A tyrosine on one of the target's strands sits at the heart of this site, where a strand and a helix of a 73-residue minibinder both meet its ring. The target is a bacterial Pleckstrin homology domain-containing protein. Nothing here is measured in an experiment: the structures and binding effects are all computational predictions.

Target sequence: MDKLGWIKDLVLSEQKMEESGMIDMNRGFDAKKILQEETIDYLQDLKSGFMEVTSAFNEMKGSTLGQIKIYGISNTIADFMLFRNGLKLIFSAKRAGEVIIRFTTVADSYIPSTQQNSQGETVGEDVLNASWGAYGQLVWKYKGHAVNLDYLVRYYMTRFIQESAR

Starting binder sequence: SILLTLITDRYNVYLWRVEVDDEAGITTYGAVVVDKATGKPVTETRLFRLPTEFADDDAIFMAFERVADELLQ

Predicted complex (target, then binder):
């Protein structure tokens, strides 16, 4: 066992916190601003994970029929959605530390709607909340349970493929 | 400005509003395919029109989805 391994680990941990901006806690740490930035980064990481799995699904399926498409929503900073067979899976940052995940159908209606103009029906909505872990790291949770990004991508991709199947 | 972007492995397909013609009751949209590696258009701009009173978010999205599929053929 390295006699100095434990102090080396502490130094590395502090350096990582300094790089993340967490060390500013003694100087008037702005948790809300950090959460805002981290929430945007989290959505971008989710989008990248979904892009990777979507590319694999579409390639293995080989047909243009029933492919998954990913759309960036340009009037937002980081929101995106998956679309397949009339089903949307939408990821959005509603506020710092809060990501909303919604399944919405597309309505094919020409009847005028209210000024929000959504004709789709929300099938389900989940909320991810960020909280601070024991070492000052940001932890994303679903209903109080810590989740990692790979699990989220697998879970929602599985649901999306199954629910958008014809 | 850009309303939506279809993101694929090689291409982005951009959607934007070109104009609203209040007298005709028509809104015109544009779509174009851009190669992600070069940043350059690989199609001409495709224009499509919707009656303005029927141009809600879902109608715009479904029209764009169809046009994007045609352009990527």
């Amino acid at each position: 066992m390295d006699k100095l391994g434990w102090i080396k680990d502490l130094v590395l941990s502090e350096q990582k916190m300094e790089e993340s901006g967490m060390i500013d806690m003694n100087r008037g740490f702005d948790a809300k601003k950090i959460l805002q930035e981290e929430t945007i980064d989290y959505l971008q990481d989710l989008k990248s994970g979904f892009m990777e799995v979507t590319s694999a699904f579409n390639e293995m399926k080989g047909s243009t029929l029933g492919q998954i498409k990913i759309y960036g929503i340009s009037n937002t900073i980081a929101d995106f959605m998956l679309f397949r067979n009339g089903l949307k899976l939408i990821f959005s940052a509603k506020r710092a530390g809060e990501v909303i995940i919604r399944f919405t159908t597309v309505a094919d209606s020409y009847i005028p709607s209210t000024q929000q103009n959504s004709q789709g029906e929300t099938v389900g909505e989940d909320v991810l909340n960020a909280s601070w872990g024991a070492y000052g790291q940001l932890v994303w949770k679903y209903k109080g349970h810590a989740v990692n990004l790979d699990y989220l991508v697998r879970y929602y991709m599985t649901r999306f493929i199954q629910e958008s199947a014809r | 400005s850009i309303l939506l972007t279809l993101i694929t492995d090689r291409y982005n397909v951009y959607l934007w509003r070109v104009e609203v013609d209040d007298e005709a009751g028509i809104t015109t949209y544009g779509a174009v395919v851009v190669d992600k590696a070069t940043g350059k258009p690989v199609t001409e701009t495709r224009l499509f029109r919707l009656p303005t009173e029927f141009a809600d978010d879902d109608a715009i999205f479904m029209a764009f989805e169809r046009v994007a599929d045609e352009l990527l053929q």

That tyrosine is Tyr71. The binder's first strand pairs with the target backbone on either side of it, while the binder's first helix lies across Tyr71, Met81 and Phe83 and offers acidic side chains to target Lys69 and Lys88. Each variant is made from, and compared with, the working design, meaning the best one so far.

## Variant 1: positions 2 and 7

Could Ile2→Gln with Ile7→Leu give the binder a tighter hold on the target?

Prediction: No, the hold stays similar, and neither mutation is kept. Binder loop residue 2 trades target Ser74 for Ile73. On the binder strand, Leu7 keeps isoleucine's contact with target Met51 and its backbone hydrogen bond to Ile70, and adds packing against Ile70 and Tyr71. Extra contacts need not make a better design.

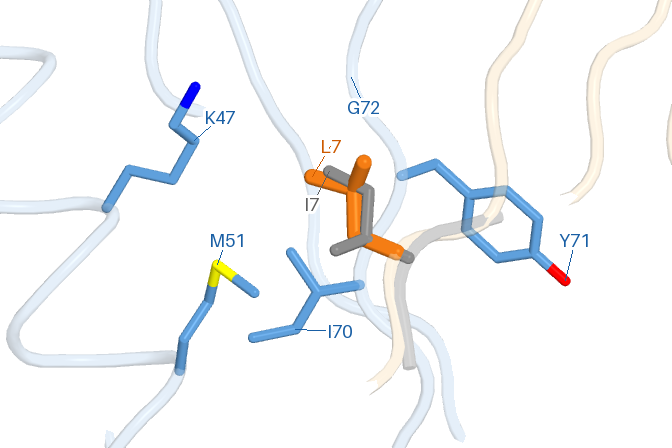
Ile7→Leu near target Met51, Ile70 and Tyr71, with the old side chain gray, the new one orange and target residues blue. These views use one predicted model apiece and draw its polar contacts as dashes; the text counts only contacts that most of the models share.

## Variant 2: position 65

Would Glu65→Trp hurt how this binder sticks to the target?

Prediction: Yes, it is expected to hurt badly, so Glu65 stays. From the binder helix, glutamate forms a salt bridge with target Lys69 and rests against Phe83. With tryptophan, the complex cannot be modelled reliably. Losing the charge and adding a bulky ring are both plausible causes.

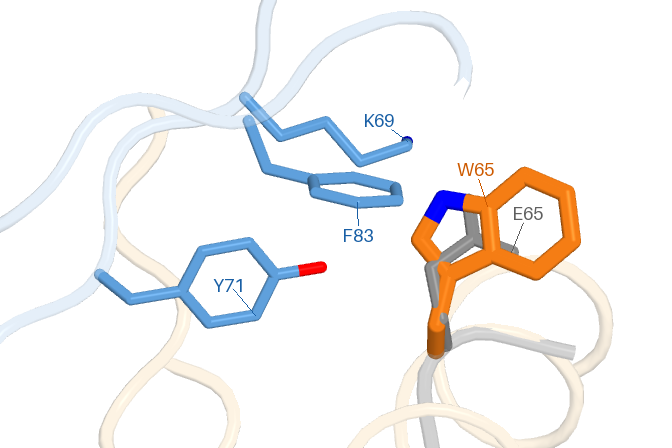
Glu65→Trp with target Lys69, Tyr71 and Phe83.

## Variant 3: position 65

Does Glu65→Asp compromise binding relative to the working design?

Prediction: No, it is an improvement, and Asp65 is carried forward. Aspartate preserves the salt bridge to target Lys69, leaves Phe83, and both packs against Tyr71 and hydrogen-bonds to it. Being one carbon shorter seems to put the carboxylate where it can serve the lysine and the tyrosine together.

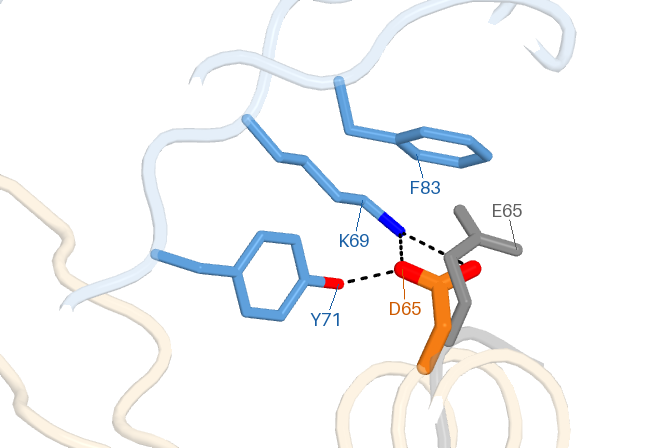
Glu65→Asp with target Lys69, Tyr71 and Phe83.

## Variant 4: positions 6 and 54

What do Leu6→Phe and Phe54→Val together mean for target engagement?

Prediction: Probably much weaker engagement, and both are dropped. Leu6 on the binder strand lies against target Lys69 and Tyr71, while Phe54, in a binder loop, only grazes target Ser113. The variant has no dependable bound structure. A ring at position 6 may crowd the site, or valine may leave the loop poorly supported, but the two effects cannot be separated.

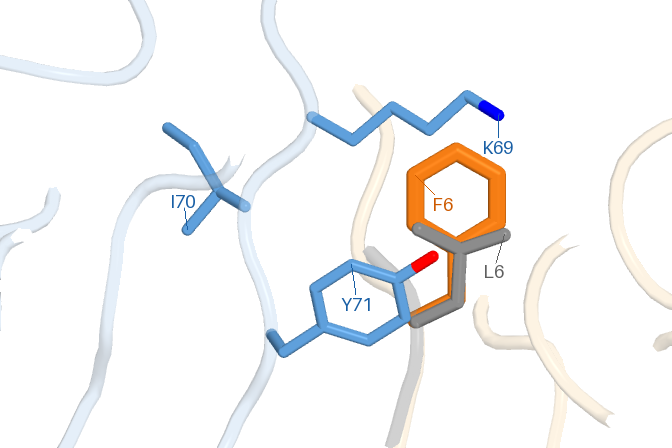
Leu6→Phe beside target Lys69, Ile70 and Tyr71.

## Variant 5: position 3

Could Leu3→Thr tighten the binder's hold?

Prediction: No, the hold is looser, so Leu3 remains. Either residue on this strand makes the same backbone hydrogen bond with target Ser74. Elsewhere, binder Asp58 loses its hydrogen bond to the backbone of target Gly120, but the contacts offer no clear explanation for the result.

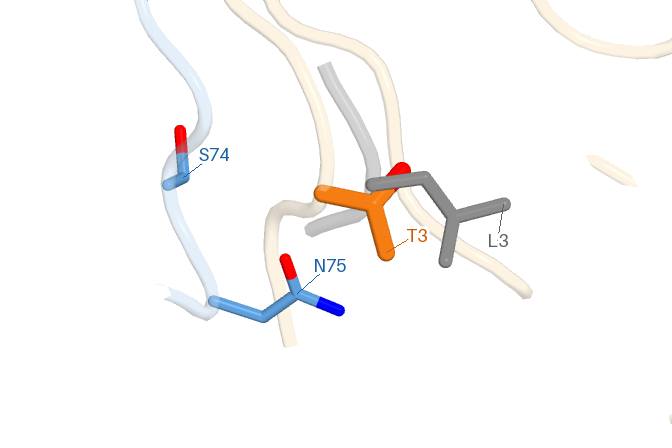
Leu3→Thr beside target Ser74 and Asn75.

## Variant 6: position 7

Would Ile7→Val make the binder stick less well?

Prediction: Yes, it should hurt, and Ile7 is retained. Valine still touches target Met51 and still pairs with the backbone of Ile70. It has isoleucine's branched shape with one carbon fewer, so it probably covers the greasy methionine less fully even though its partners are unchanged.

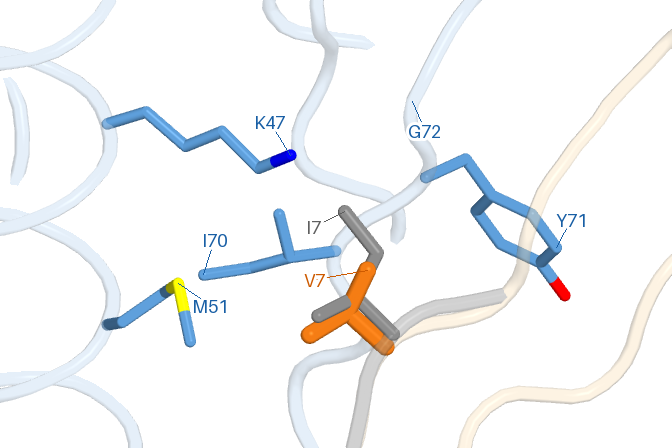
Ile7→Val with target Lys47, Met51 and Ile70.

## Variant 7: positions 53 and 64

Do Glu53→His and Phe64→Trp compromise binding?

Prediction: Yes, severely, and neither is adopted. In the working design, loop residue Glu53 just brushes target Ser113, and Phe64 on the helix presses against target Tyr71. The mutated binder cannot be placed on the target with confidence. An oversized ring beside Tyr71 is a reasonable suspect, though histidine could also contribute.

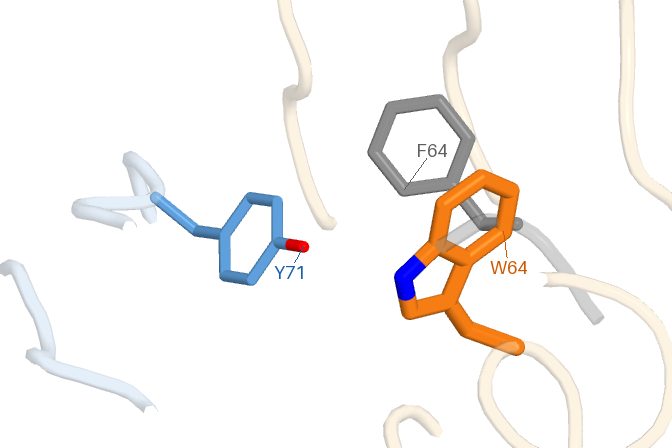
Phe64→Trp next to target Tyr71.

## Variant 8: position 53

What is the consequence of Glu53→Arg for target engagement?

Prediction: Probably no change, so Glu53 stays. Glutamate's faint touch on target Ser113 gives way to an arginine with no lasting partner, suggesting that charge matters little at this loop position. Binder Asp58 again loses its bond to target Gly120, so that loss alone is unlikely to explain the Leu3→Thr result.

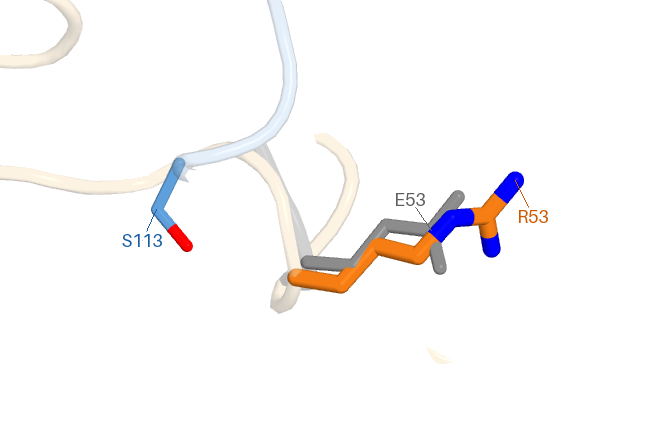
Glu53→Arg near target Ser113.

## Variant 9: position 65

Could Asp65→Leu give the binder a firmer hold?

Prediction: No, a far looser one, and Asp65 is kept. No trustworthy bound arrangement emerges. Leucine branches much as aspartate does, but it can make neither the salt bridge to target Lys69 nor the hydrogen bond to Tyr71. Together with the tryptophan result, this suggests that the position needs an acidic group.

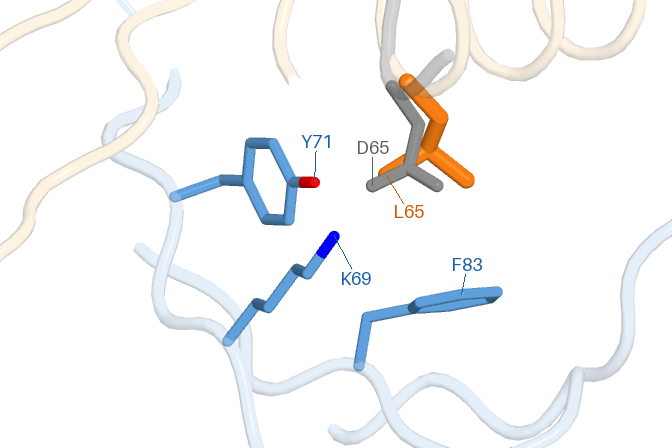
Asp65→Leu with target Lys69, Tyr71 and Phe83.

## Variant 10: position 53

Would Glu53→Asp hurt how the binder sticks?

Prediction: No, likely no real effect, and the working design is unchanged. The shorter acid gives up the marginal contact with target Ser113 and finds no steady replacement. The same swap helps at position 65, presumably because the carboxylate there has partners to reach.

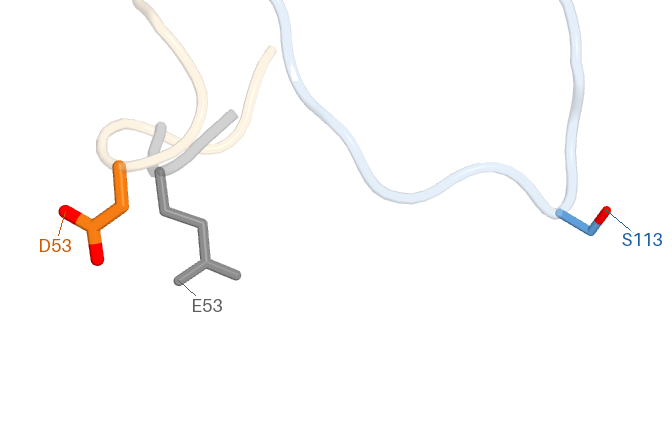
Glu53→Asp near target Ser113.

## Variant 11: positions 4 and 7

Does combining Leu4→Phe with Ile7→Ala compromise binding?

Prediction: Yes, greatly, so both strand mutations are set aside. Phe4 meets target Ile73 as leucine does, and Ala7 retains the contact with target Met51 and the backbone bond to Ile70. Binder Asp58 lets go of target Gly120. Given the valine result, thinner packing at position 7 is a likely contributor, but this pair cannot assign the blame.

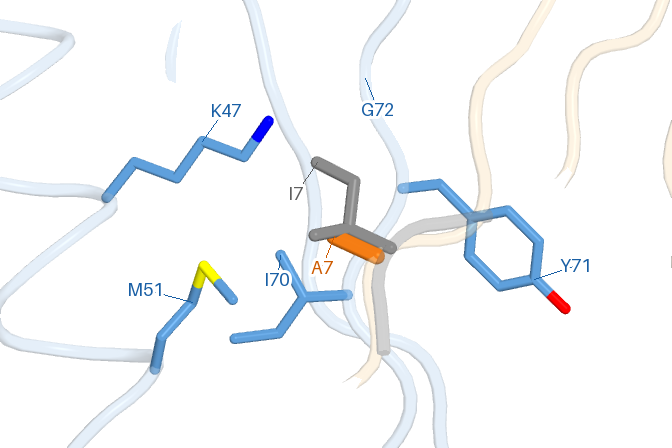
Ile7→Ala with target Lys47, Met51 and Ile70.

## Variant 12: positions 56 and 62

How do Asp56→Thr and Met62→Leu affect target engagement?

Prediction: Probably stronger engagement, and both join the working design. In the binder loop, Asp56 hardly reaches target Ser118, whereas Thr56 settles against Ser113. On the helix, Met62 touches target Phe83 and Val106, while Leu62 keeps only Val106. Binder Phe61 also loses its contact with target Lys88. A better seated loop or a less flexible helix side chain may outweigh these losses, though neither mutation can be credited alone.

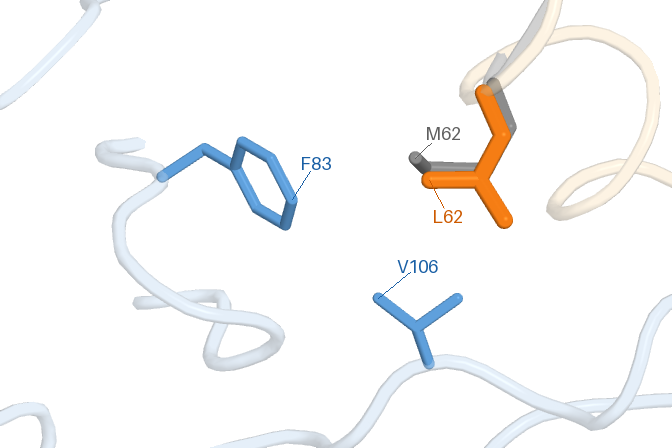
Met62→Leu beside target Phe83 and Val106.

## Variant 13: position 7

Could Ile7→Val tighten the hold now that Thr56 and Leu62 are in place?

Prediction: No, the hold is again looser, and Ile7 stays. As before, valine preserves the contact with target Met51 and the backbone bond to Ile70. Seeing the same outcome in a different background supports the idea that side-chain volume matters here.

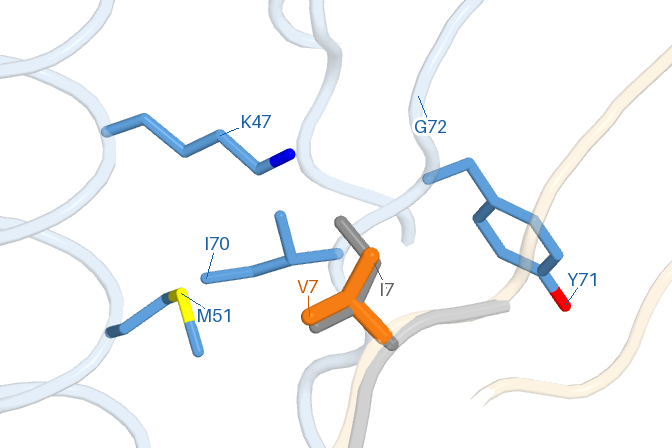
Ile7→Val with target Met51, Ile70 and Tyr71.

## Variant 14: position 69

Would Asp69→Ser hurt the binder's grip?

Prediction: No, likely no real effect, and Asp69 remains. This helix residue exchanges a salt bridge with target Lys69 for a hydrogen bond to the same lysine. A neutral polar group may suffice because binder Asp65 already supplies a negative charge to Lys69.

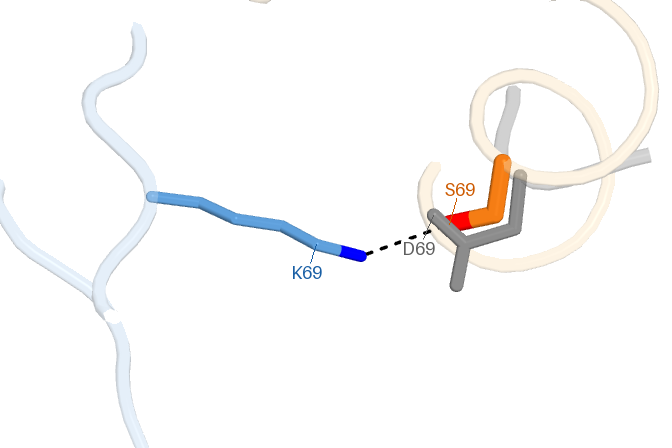
Asp69→Ser next to target Lys69.

## Variant 15: position 7

Does Ile7→Ala on its own compromise binding?

Prediction: Yes, by a wide margin, so it is not kept. The contact with target Met51 and the backbone bond to Ile70 persist, and binder Asp65 even gains a contact with target Phe83. Yet the trend from isoleucine through valine to alanine suggests that backbone pairing cannot make up for lost hydrophobic bulk. Alanine could thus account for the result of its earlier pairing with Phe4, whose own effect remains unknown.

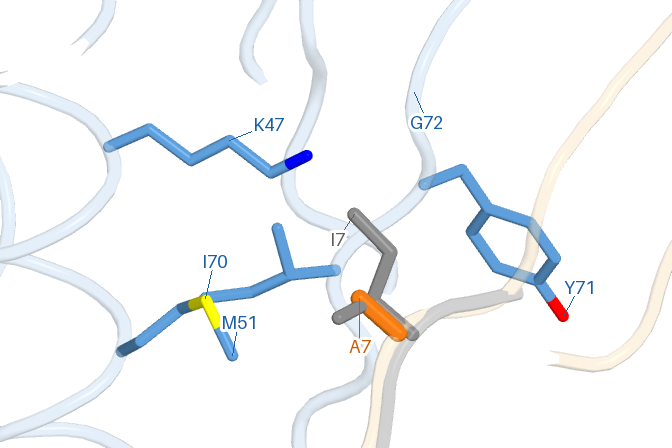
Ile7→Ala with target Met51, Ile70 and Tyr71.

## Variant 16: position 4

What does Leu4→Met do to target engagement?

Prediction: Probably stronger engagement, and Met4 is carried forward. Leucine at this strand position touches target Ile73, while methionine reaches both Ile73 and Tyr71. Its longer, unbranched chain appears to fit across the two, although binder Ile2 loses its contact with target Ser74.

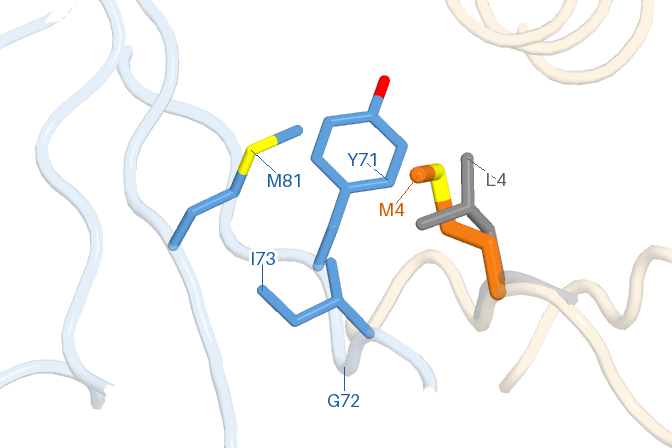
Leu4→Met with target Tyr71, Ile73 and Met81.

## What the target wants

The best design overall is variant 16, which carries Leu4→Met, Asp56→Thr, Met62→Leu and Glu65→Asp. It ranks far above the start, and its interface is modelled with confidence.

Final binder sequence: SILMTLITDRYNVYLWRVEVDDEAGITTYGAVVVDKATGKPVTETRLFRLPTEFATDDAIFLAFDRVADELLQ

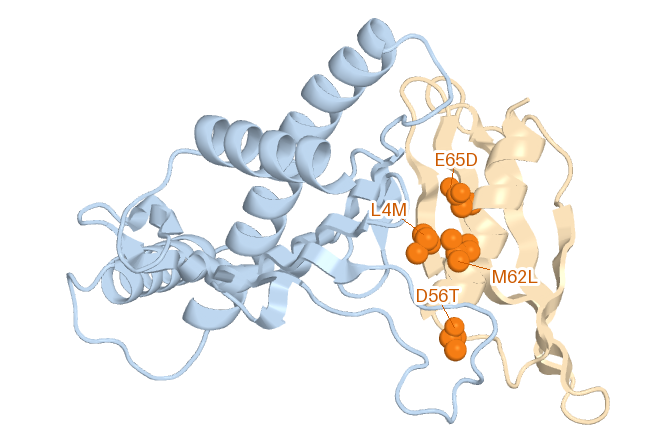
The whole final complex, with the target pale blue, the binder pale orange and side chains that differ from the start as orange spheres.

The predictions favor a binder strand whose residues 3, 5 and 7 pair with the backbone of target Ser74, Gly72 and Ile70, backed by sizeable hydrophobic side chains. They prefer leucine over threonine at position 3, methionine over leucine at 4, and isoleucine, or perhaps leucine, at 7 against target Met51.

On the binder helix, they favor aspartate at position 65, engaging target Lys69 and Tyr71. In the final model, binder Phe61 and Phe64 join Met4 and Leu6 around that tyrosine, Leu62 covers target Val106, and Asp58 forms a salt bridge with target Lys88. Binder Glu53, Phe54 and Thr56 lie along the target loop from Tyr110 to Ser113. Position 53 tolerates either charge in the earlier design where it is varied, and position 69 accepts serine.

Above all, the predictions argue against shrinking binder residue 7 or replacing the acid at 65 with a hydrophobic side chain. Larger rings at binder positions 6 and 64 also deserve caution, though that evidence comes only from paired mutations.